# Tuning a nanobody against a bacterial DUF3291 protein

The starting design was a 115-residue nanobody, modelled with all three complementarity-determining regions (CDRs) against the strands, loops and helix of a bacterial DUF3291 domain-containing protein.

Target sequence: MYVSVTGLKPKGFMGWIRFWVLTIPASRHAQNAEGVLLCAFTSRHHVQHTLTVWQSKDHMLAYRSSPNHVRAMQHFSKIGSGKVYGYETNAMPDWDEALAAWDQHGQEH

Starting nanobody: QLQLVESGGGLVQAGGSMRLSCAASRNIKNYLMGWHRQAPGKQRELVAKIYKTYTYYADSVKGRFTISRDNTKNTVYLQMNSLKVEDTAVYYCAADDFRYSGKYWGQGTQVTVSS

The two are predicted to dock like this:
Amino acid sequence: MYVSVTGLKPKGFMGWIRFWVLTIPASRHAQNAEGVLLCAFTSRHHVQHTLTVWQSKDHMLAYRSSPNHVRAMQHFSKIGSGKVYGYETNAMPDWDEALAAWDQHGQEH
Amino acid sequence: QLQLVESGGGLVQAGGSMRLSCAASRNIKNYLMGWHRQAPGKQRELVAKIYKTYTYYADSVKGRFTISRDNTKNTVYLQMNSLKVEDTAVYYCAADDFRYSGKYWGQGTQVTVSS
Repeated sequence: MYVSVTGLKPKGFMGWIRFWVLTIPASRHAQNAEGVLLCAFTSRHHVQHTLTVWQSKDHMLAYRSSPNHVRAMQHFSKIGSGKVYGYETNAMPDWDEALAAWDQHGQEH
Repeated sequence: QLQLVESGGGLVQAGGSMRLSCAASRNIKNYLMGWHRQAPGKQRELVAKIYKTYTYYADSVKGRFTISRDNTKNTVYLQMNSLKVEDTAVYYCAADDFRYSGKYWGQGTQVTVSS
């Protein structure tokens, strides 16, 4: 299994509005992606987190390079700062495990 | 709101077997279900977890314990074989609901392994 964890801190009030406008369609797209096992969202300390789990890294990479995802990422980069982290696992993570890994190892994008 | 009730604990001799059950108040199909334990004077530790067909075991129990579930009964099991005195603890059932970033806990069941 491959885990992808993201976090985005939207800039200001308009950033929060734009975040929600972008996030609803992006979440529907991820939930229907080939090889996805889990797609979940949470907010912690004003950071918006996405957790996705995939059958393989190749499934995650195919989703990440899809036209809809590339377009969404271009818009998200304008509304706030973010970090991403991906890792291989044999166990489904919970939020605490995924966010600890993201916090420790996450890289800016 | 999800409620979890553990059962099946008790006293067992070292080398013996025991099965714990965790009954959930609703469908557990899409929850990350787990068993944790807390021995006296120690921190609560993960024992095993299951999400759909994906399982994980702590190294201390791997090969001796088996987690499983029955979705028709909304129940998670922990089969414990080759029990050791160090397995003595209160065992807790846990459920993670990814939608709310929260965890639900049962009240625990005591397992005591005597030599």

Much of the interface centered on the target's stretch from Ala91 to Glu97, which was met by the nanobody's Leu32 in CDR1, Lys49, Tyr51 and Tyr56 in CDR2, and Asp96, Phe98, Ser101 and Lys103 in CDR3. On the target's strands, Leu37 touched the nanobody's Tyr54, while Leu38 and Leu51 supported its Phe98. Residues are numbered sequentially along each chain, without an antibody numbering scheme.

All structures and outcomes here were computed, and experiments might show something different.

## 1. Tyr51→Gln and Ser101→Trp

Combining Tyr51→Gln in CDR2 with Ser101→Trp in CDR3 made predicted affinity fall sharply from that of the starting design, which remained the reference (the best design so far). Tyr51 had rested on the target's Met92, while Ser101 had touched its Thr42 and Trp95 and hydrogen-bonded to its Arg44. The variant could not be placed reliably. Either the lost ring or the bulky tryptophan could have been responsible.

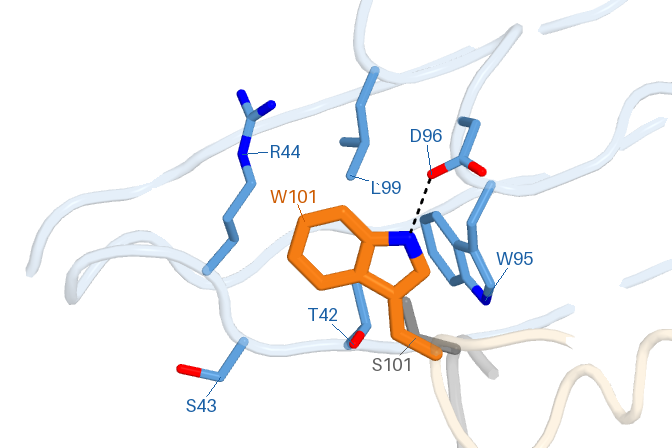
Ser101→Trp is shown near target Thr42, Arg44 and Trp95, with the old side chain gray, the new one orange and target residues blue. Dashes in these pictures mark polar contacts in a single prediction; the description keeps to bonds found in a majority of the models.

## 2. Lys49→Tyr

The CDR2 mutation Lys49→Tyr scored far below the reference and was dropped. Lys49 had formed a salt bridge with the target's Glu97 and a hydrogen bond to the backbone of its Met92. No dependable pose emerged with tyrosine, probably because a neutral ring cannot replace a flexible, positively charged side chain in that pairing.

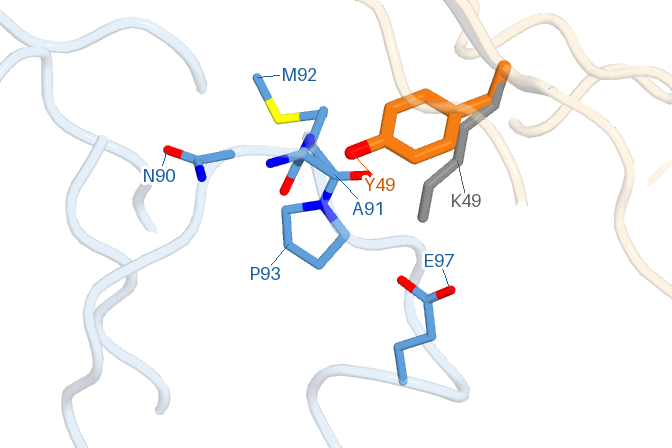
Lys49→Tyr is overlaid on the earlier design's pose, near target Met92 and Glu97.

## 3. Thr55→Pro

Predicted affinity increased with Thr55→Pro in CDR2, and this variant became the reference. Thr55 had only grazed the target's Asn90, and proline made no lasting contact, so the contacts did not explain the gain. Proline restricts backbone motion and may have steadied the loop.

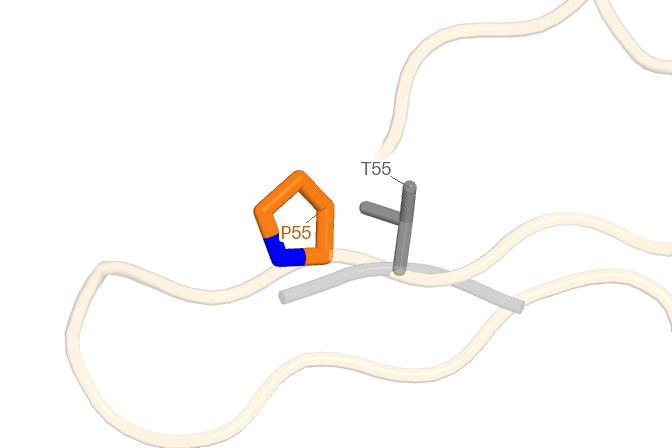
Thr55→Pro is shown with no target residue near enough to draw.

## 4. Leu32→His and Asp96→His

Leu32→His in CDR1, together with Asp96→His in CDR3, was computed to be strongly unfavorable and was not kept. Leu32 had lain against the target's Met92 and Asp94, and the nanobody's Asp96 had pressed a like charge against that same aspartate. The model found no convincing placement for the variant. Any relief of repulsion was apparently outweighed, perhaps by the difficulty of fitting two polar rings there.

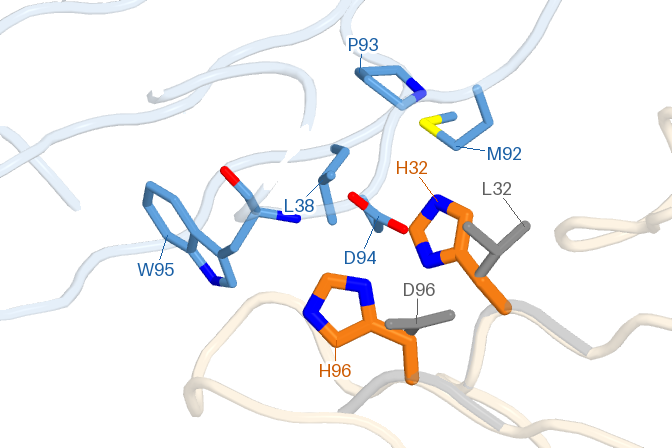
Leu32→His and Asp96→His are overlaid on the earlier design's pose, near target Met92 and Asp94.

## 5. Phe98→Arg

With Phe98→Arg in CDR3, the nanobody was far less likely to bind, by the model, and the reference stood. Phe98 had nestled among the target's Leu38, Ala40, Leu51, Pro93 and Asp94, with a backbone hydrogen bond to its Trp95. The variant's pose was uncertain, but this largely nonpolar patch would offer little compensation for burying arginine's charge.

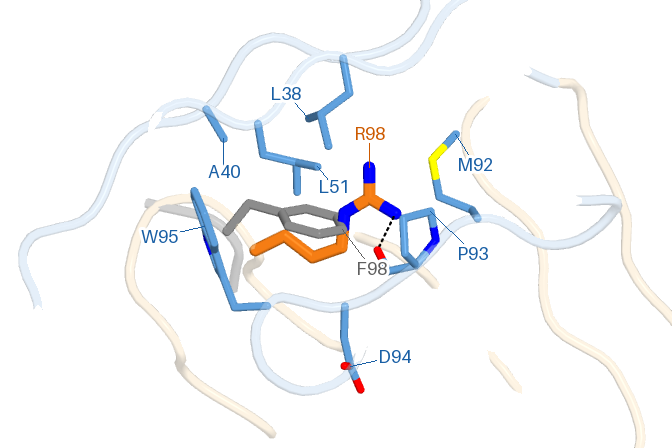
Phe98→Arg is shown among target Leu38, Ala40, Leu51, Pro93 and Trp95.

## 6. Lys52→Leu

Lys52→Leu in CDR2 scored above the reference and was carried forward alongside Pro55. Lysine had scarcely reached the target's Leu37, whereas leucine settled against it. Neighbors gained contacts too: Tyr51 with target Leu37, and Tyr54 with target Met1. Exchanging a charged side chain for a nonpolar one probably let the loop close around this hydrophobic spot.

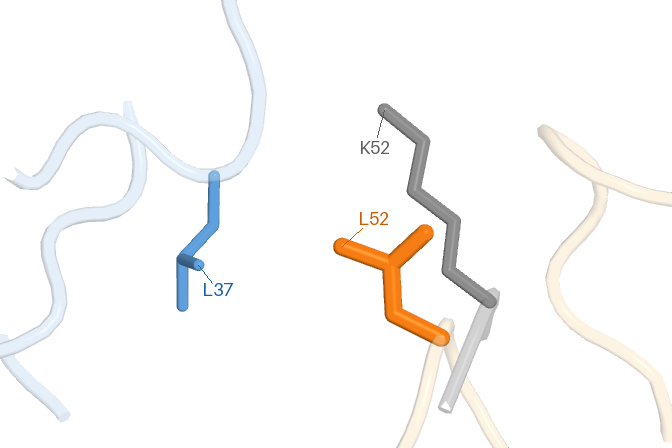
Lys52→Leu is shown beside target Leu37.

## 7. Asp96→Asn and Gly102→Thr

When Asp96→Asn and Gly102→Thr were made together in CDR3, predicted affinity rose, and both entered the reference. The nanobody's Asp96 had held a negative charge near the target's Asp94, while asparagine, similar in size but neutral, touched it without that conflict. Lys49 also gained contact with target Ala91. Position 102 made no persistent target contact before or after. Relief of repulsion was the likeliest explanation, although neither mutation was tested alone.

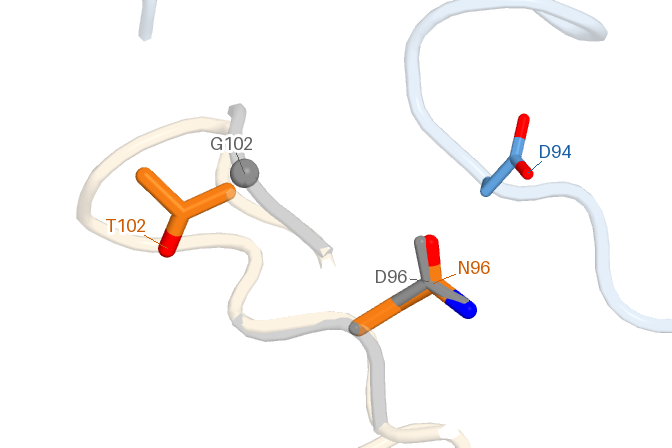
Asp96→Asn and Gly102→Thr are shown with target Asp94.

## 8. Leu32→Phe

Predicted affinity decreased steeply with Leu32→Phe in CDR1, so leucine stayed. It had fitted against the target's Met92 and Asp94, and its replacement left the complex without a trustworthy pose. Both side chains are hydrophobic, which suggested that size and shape mattered here and that the rigid ring did not fit.

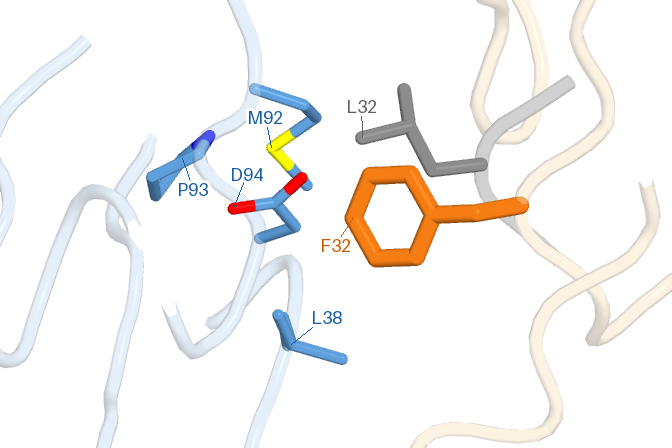
Leu32→Phe is shown near target Leu38, Met92 and Asp94.

## 9. Leu32→Phe and Tyr51→Asn

Pairing Leu32→Phe with Tyr51→Asn in CDR2 also scored far below the reference, and neither was retained. In the reference, Tyr51 touched the target's Leu37, Leu38 and Met92 and hydrogen-bonded to the Leu37 backbone, while Leu32 shared Met92 with it. The variant had no well-defined binding mode. Because Leu32→Phe alone had already caused a large predicted loss, the pair revealed little about asparagine.

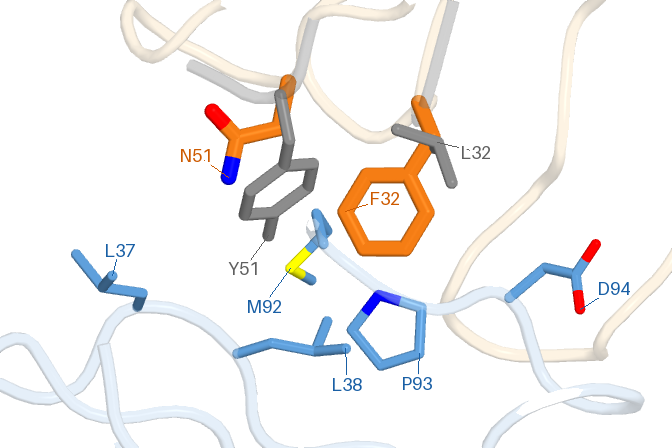
Leu32→Phe and Tyr51→Asn are overlaid on the earlier design's pose, near target Leu37, Leu38, Met92 and Asp94.

## 10. Tyr51→Ile

Tyr51→Ile was computed to be highly unfavorable and was set aside. The CDR2 tyrosine had spanned the target's Leu37, Leu38 and Met92, but with isoleucine the model could not settle on a pose. Nonpolar character alone seemed insufficient, perhaps because a short, branched side chain lacks the ring's reach and flat face.

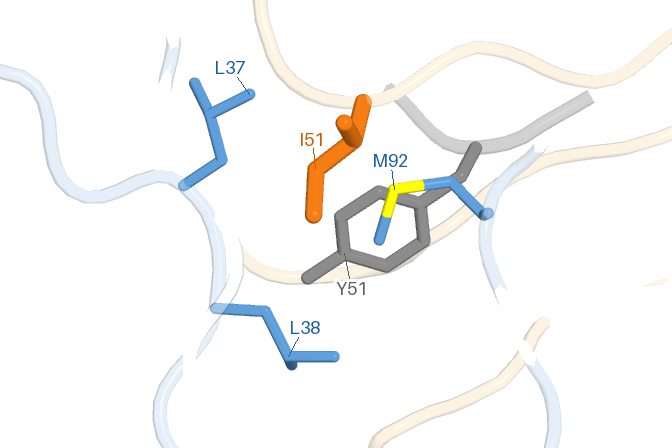
Tyr51→Ile is shown near target Leu37, Leu38 and Met92.

## 11. Tyr54→Ser

Predicted affinity fell a long way with Tyr54→Ser in CDR2, and the reference was kept. Tyr54 had covered the target's Met1 and Leu37, whereas serine made no stable contact. The effect spread: Tyr51 and Leu52 lost their packing against target Leu37, and Lys49 against target Ala91. The large ring appeared to help seat the whole loop.

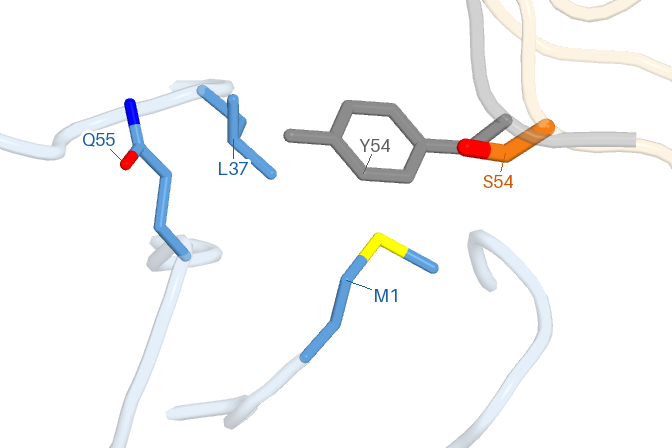
Tyr54→Ser is shown with target Met1, Leu37 and Gln55.

## 12. Tyr51→Phe

Tyr51→Phe left predicted affinity about level, and the reference kept its tyrosine. Phenylalanine preserved the packing against the target's Leu37, Leu38 and Met92 but lost the hydrogen bond to the Leu37 backbone. This implied that the ring supplied most of the position's value and the hydroxyl little.

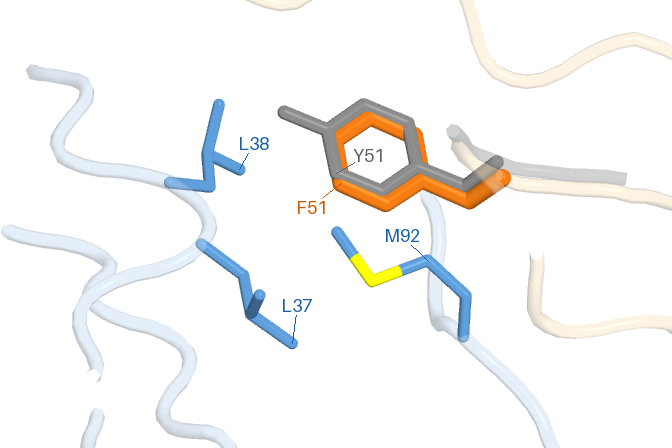
Tyr51→Phe is shown beside target Leu37, Leu38 and Met92.

## 13. Leu32→Arg and Asn96→Thr

By the model, Leu32→Arg in CDR1 with Asn96→Thr in CDR3 made binding much less likely, and the pair was discarded. Both original residues had touched the target's Asp94, and Leu32 its Met92 as well. Arginine might in principle pair with that aspartate, but no credible pose resulted. Its length may have been hard to accommodate, though threonine's share of the loss could not be separated.

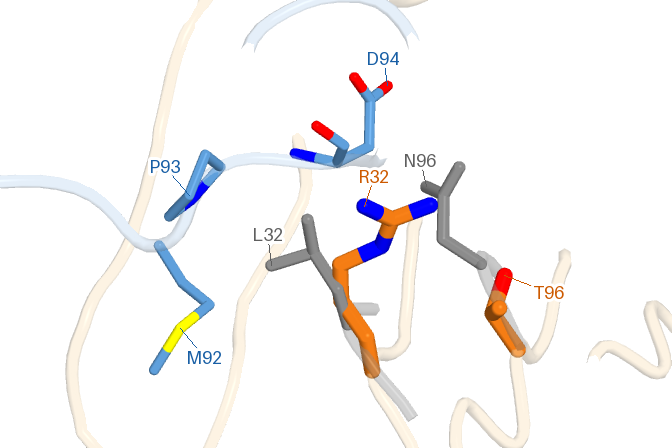
Leu32→Arg and Asn96→Thr are shown near target Met92, Pro93 and Asp94.

## 14. Tyr51→Arg

The Tyr51→Arg variant scored below the reference and was not adopted. Arginine kept the hydrogen bond to the target's Leu37 backbone and still lay against its Leu38 and Met92, but no longer packed against Leu37. Lys49 also lost contact with target Ala91, and Phe98 with target Met92. Arginine's long chain and flat tip may have partly imitated the ring, which would explain a milder predicted loss than with isoleucine.

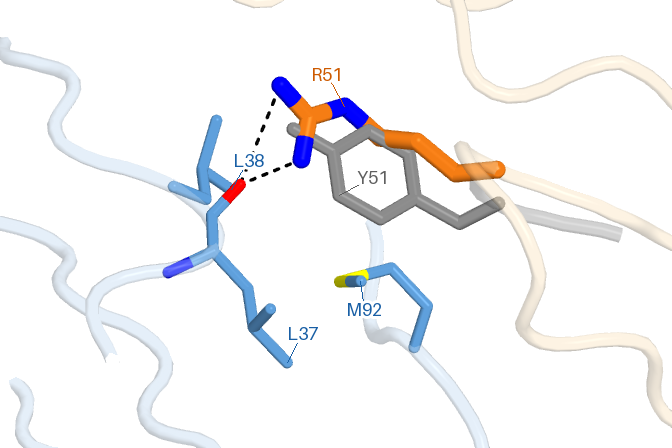
Tyr51→Arg is shown with target Leu37, Leu38 and Met92.

## 15. Asn96→Glu and Phe98→Met

The CDR3 mutations Asn96→Glu and Phe98→Met greatly decreased predicted affinity, leaving the reference unchanged. Glutamate put a negative charge back beside the target's Asp94. Methionine touched target Leu38, Asp94 and Trp95 and kept the backbone hydrogen bond, but lost the ring's contacts with Leu51, Met92 and Pro93.

CDR2 also lost packing against target Leu37 and Ala91, and a new salt bridge from Lys103 to the target's own Asp96 did not compensate. Repulsion and poorer filling of the nonpolar patch may both have contributed.

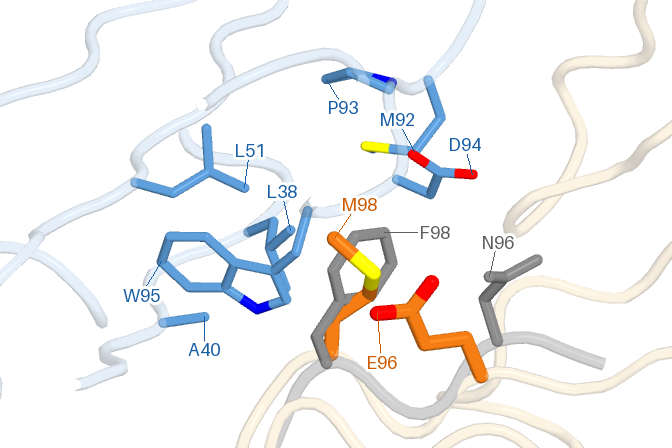
Asn96→Glu and Phe98→Met are shown among target Leu38, Leu51, Met92, Pro93, Asp94 and Trp95.

## 16. Phe98→His

Phe98→His was computed to be unfavorable, so phenylalanine remained. Histidine touched the target's Leu38 and Trp95, kept the backbone hydrogen bond to Trp95 and added a bond to the Pro93 backbone. However, it gave up packing against target Leu51, Met92, Pro93 and Asp94, and Leu52 lost its hold on target Leu37. The smaller, more polar ring seemed only a partial substitute, even with the extra hydrogen bond.

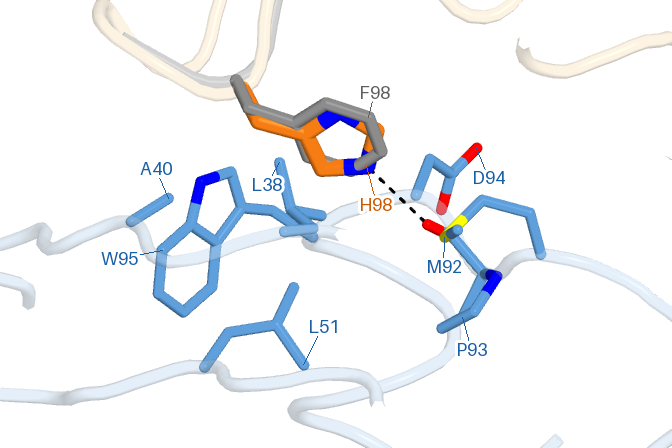
Phe98→His is shown among target Leu38, Leu51, Pro93 and Trp95.

## The final design

The best design carried Lys52→Leu, Thr55→Pro, Asp96→Asn and Gly102→Thr. It scored far above the start, and its interface was predicted with confidence.

Final nanobody: QLQLVESGGGLVQAGGSMRLSCAASRNIKNYLMGWHRQAPGKQRELVAKIYLTYPYYADSVKGRFTISRDNTKNTVYLQMNSLKVEDTAVYYCAANDFRYSTKYWGQGTQVTVSS

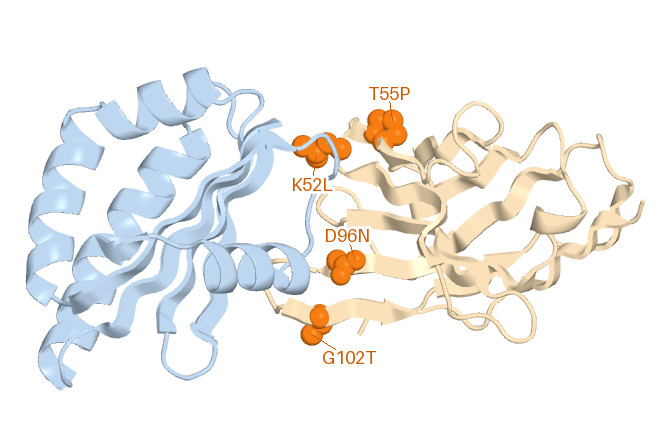
The final complex is shown with the target pale blue, the nanobody pale orange and side chains that differ from the start as orange spheres.

## What this target wants from a binder

The predictions favored nonpolar coverage of the target's Leu37, Leu38 and Met92. On the nanobody, that meant phenylalanine at 98, tyrosine or phenylalanine at 51, leucine at 32 and 52, and a large side chain such as tyrosine at 54. Proline at 55 was favored without lasting target contact.

Near the target's acidic residues, the preferred design paired Lys49 with target Glu97, and placed Lys103 (never varied) and a neutral Asn96 (introduced together with Thr102) beside target Asp94.

The predictions argued against replacing the charge at nanobody position 49 with a ring, enlarging 32, shrinking 54, removing the aromatic ring at 51, making 98 polar and, less certainly, putting an acid at 96. At 51 and 98, preserving the ring's packing appeared to matter more than keeping or adding a hydrogen bond.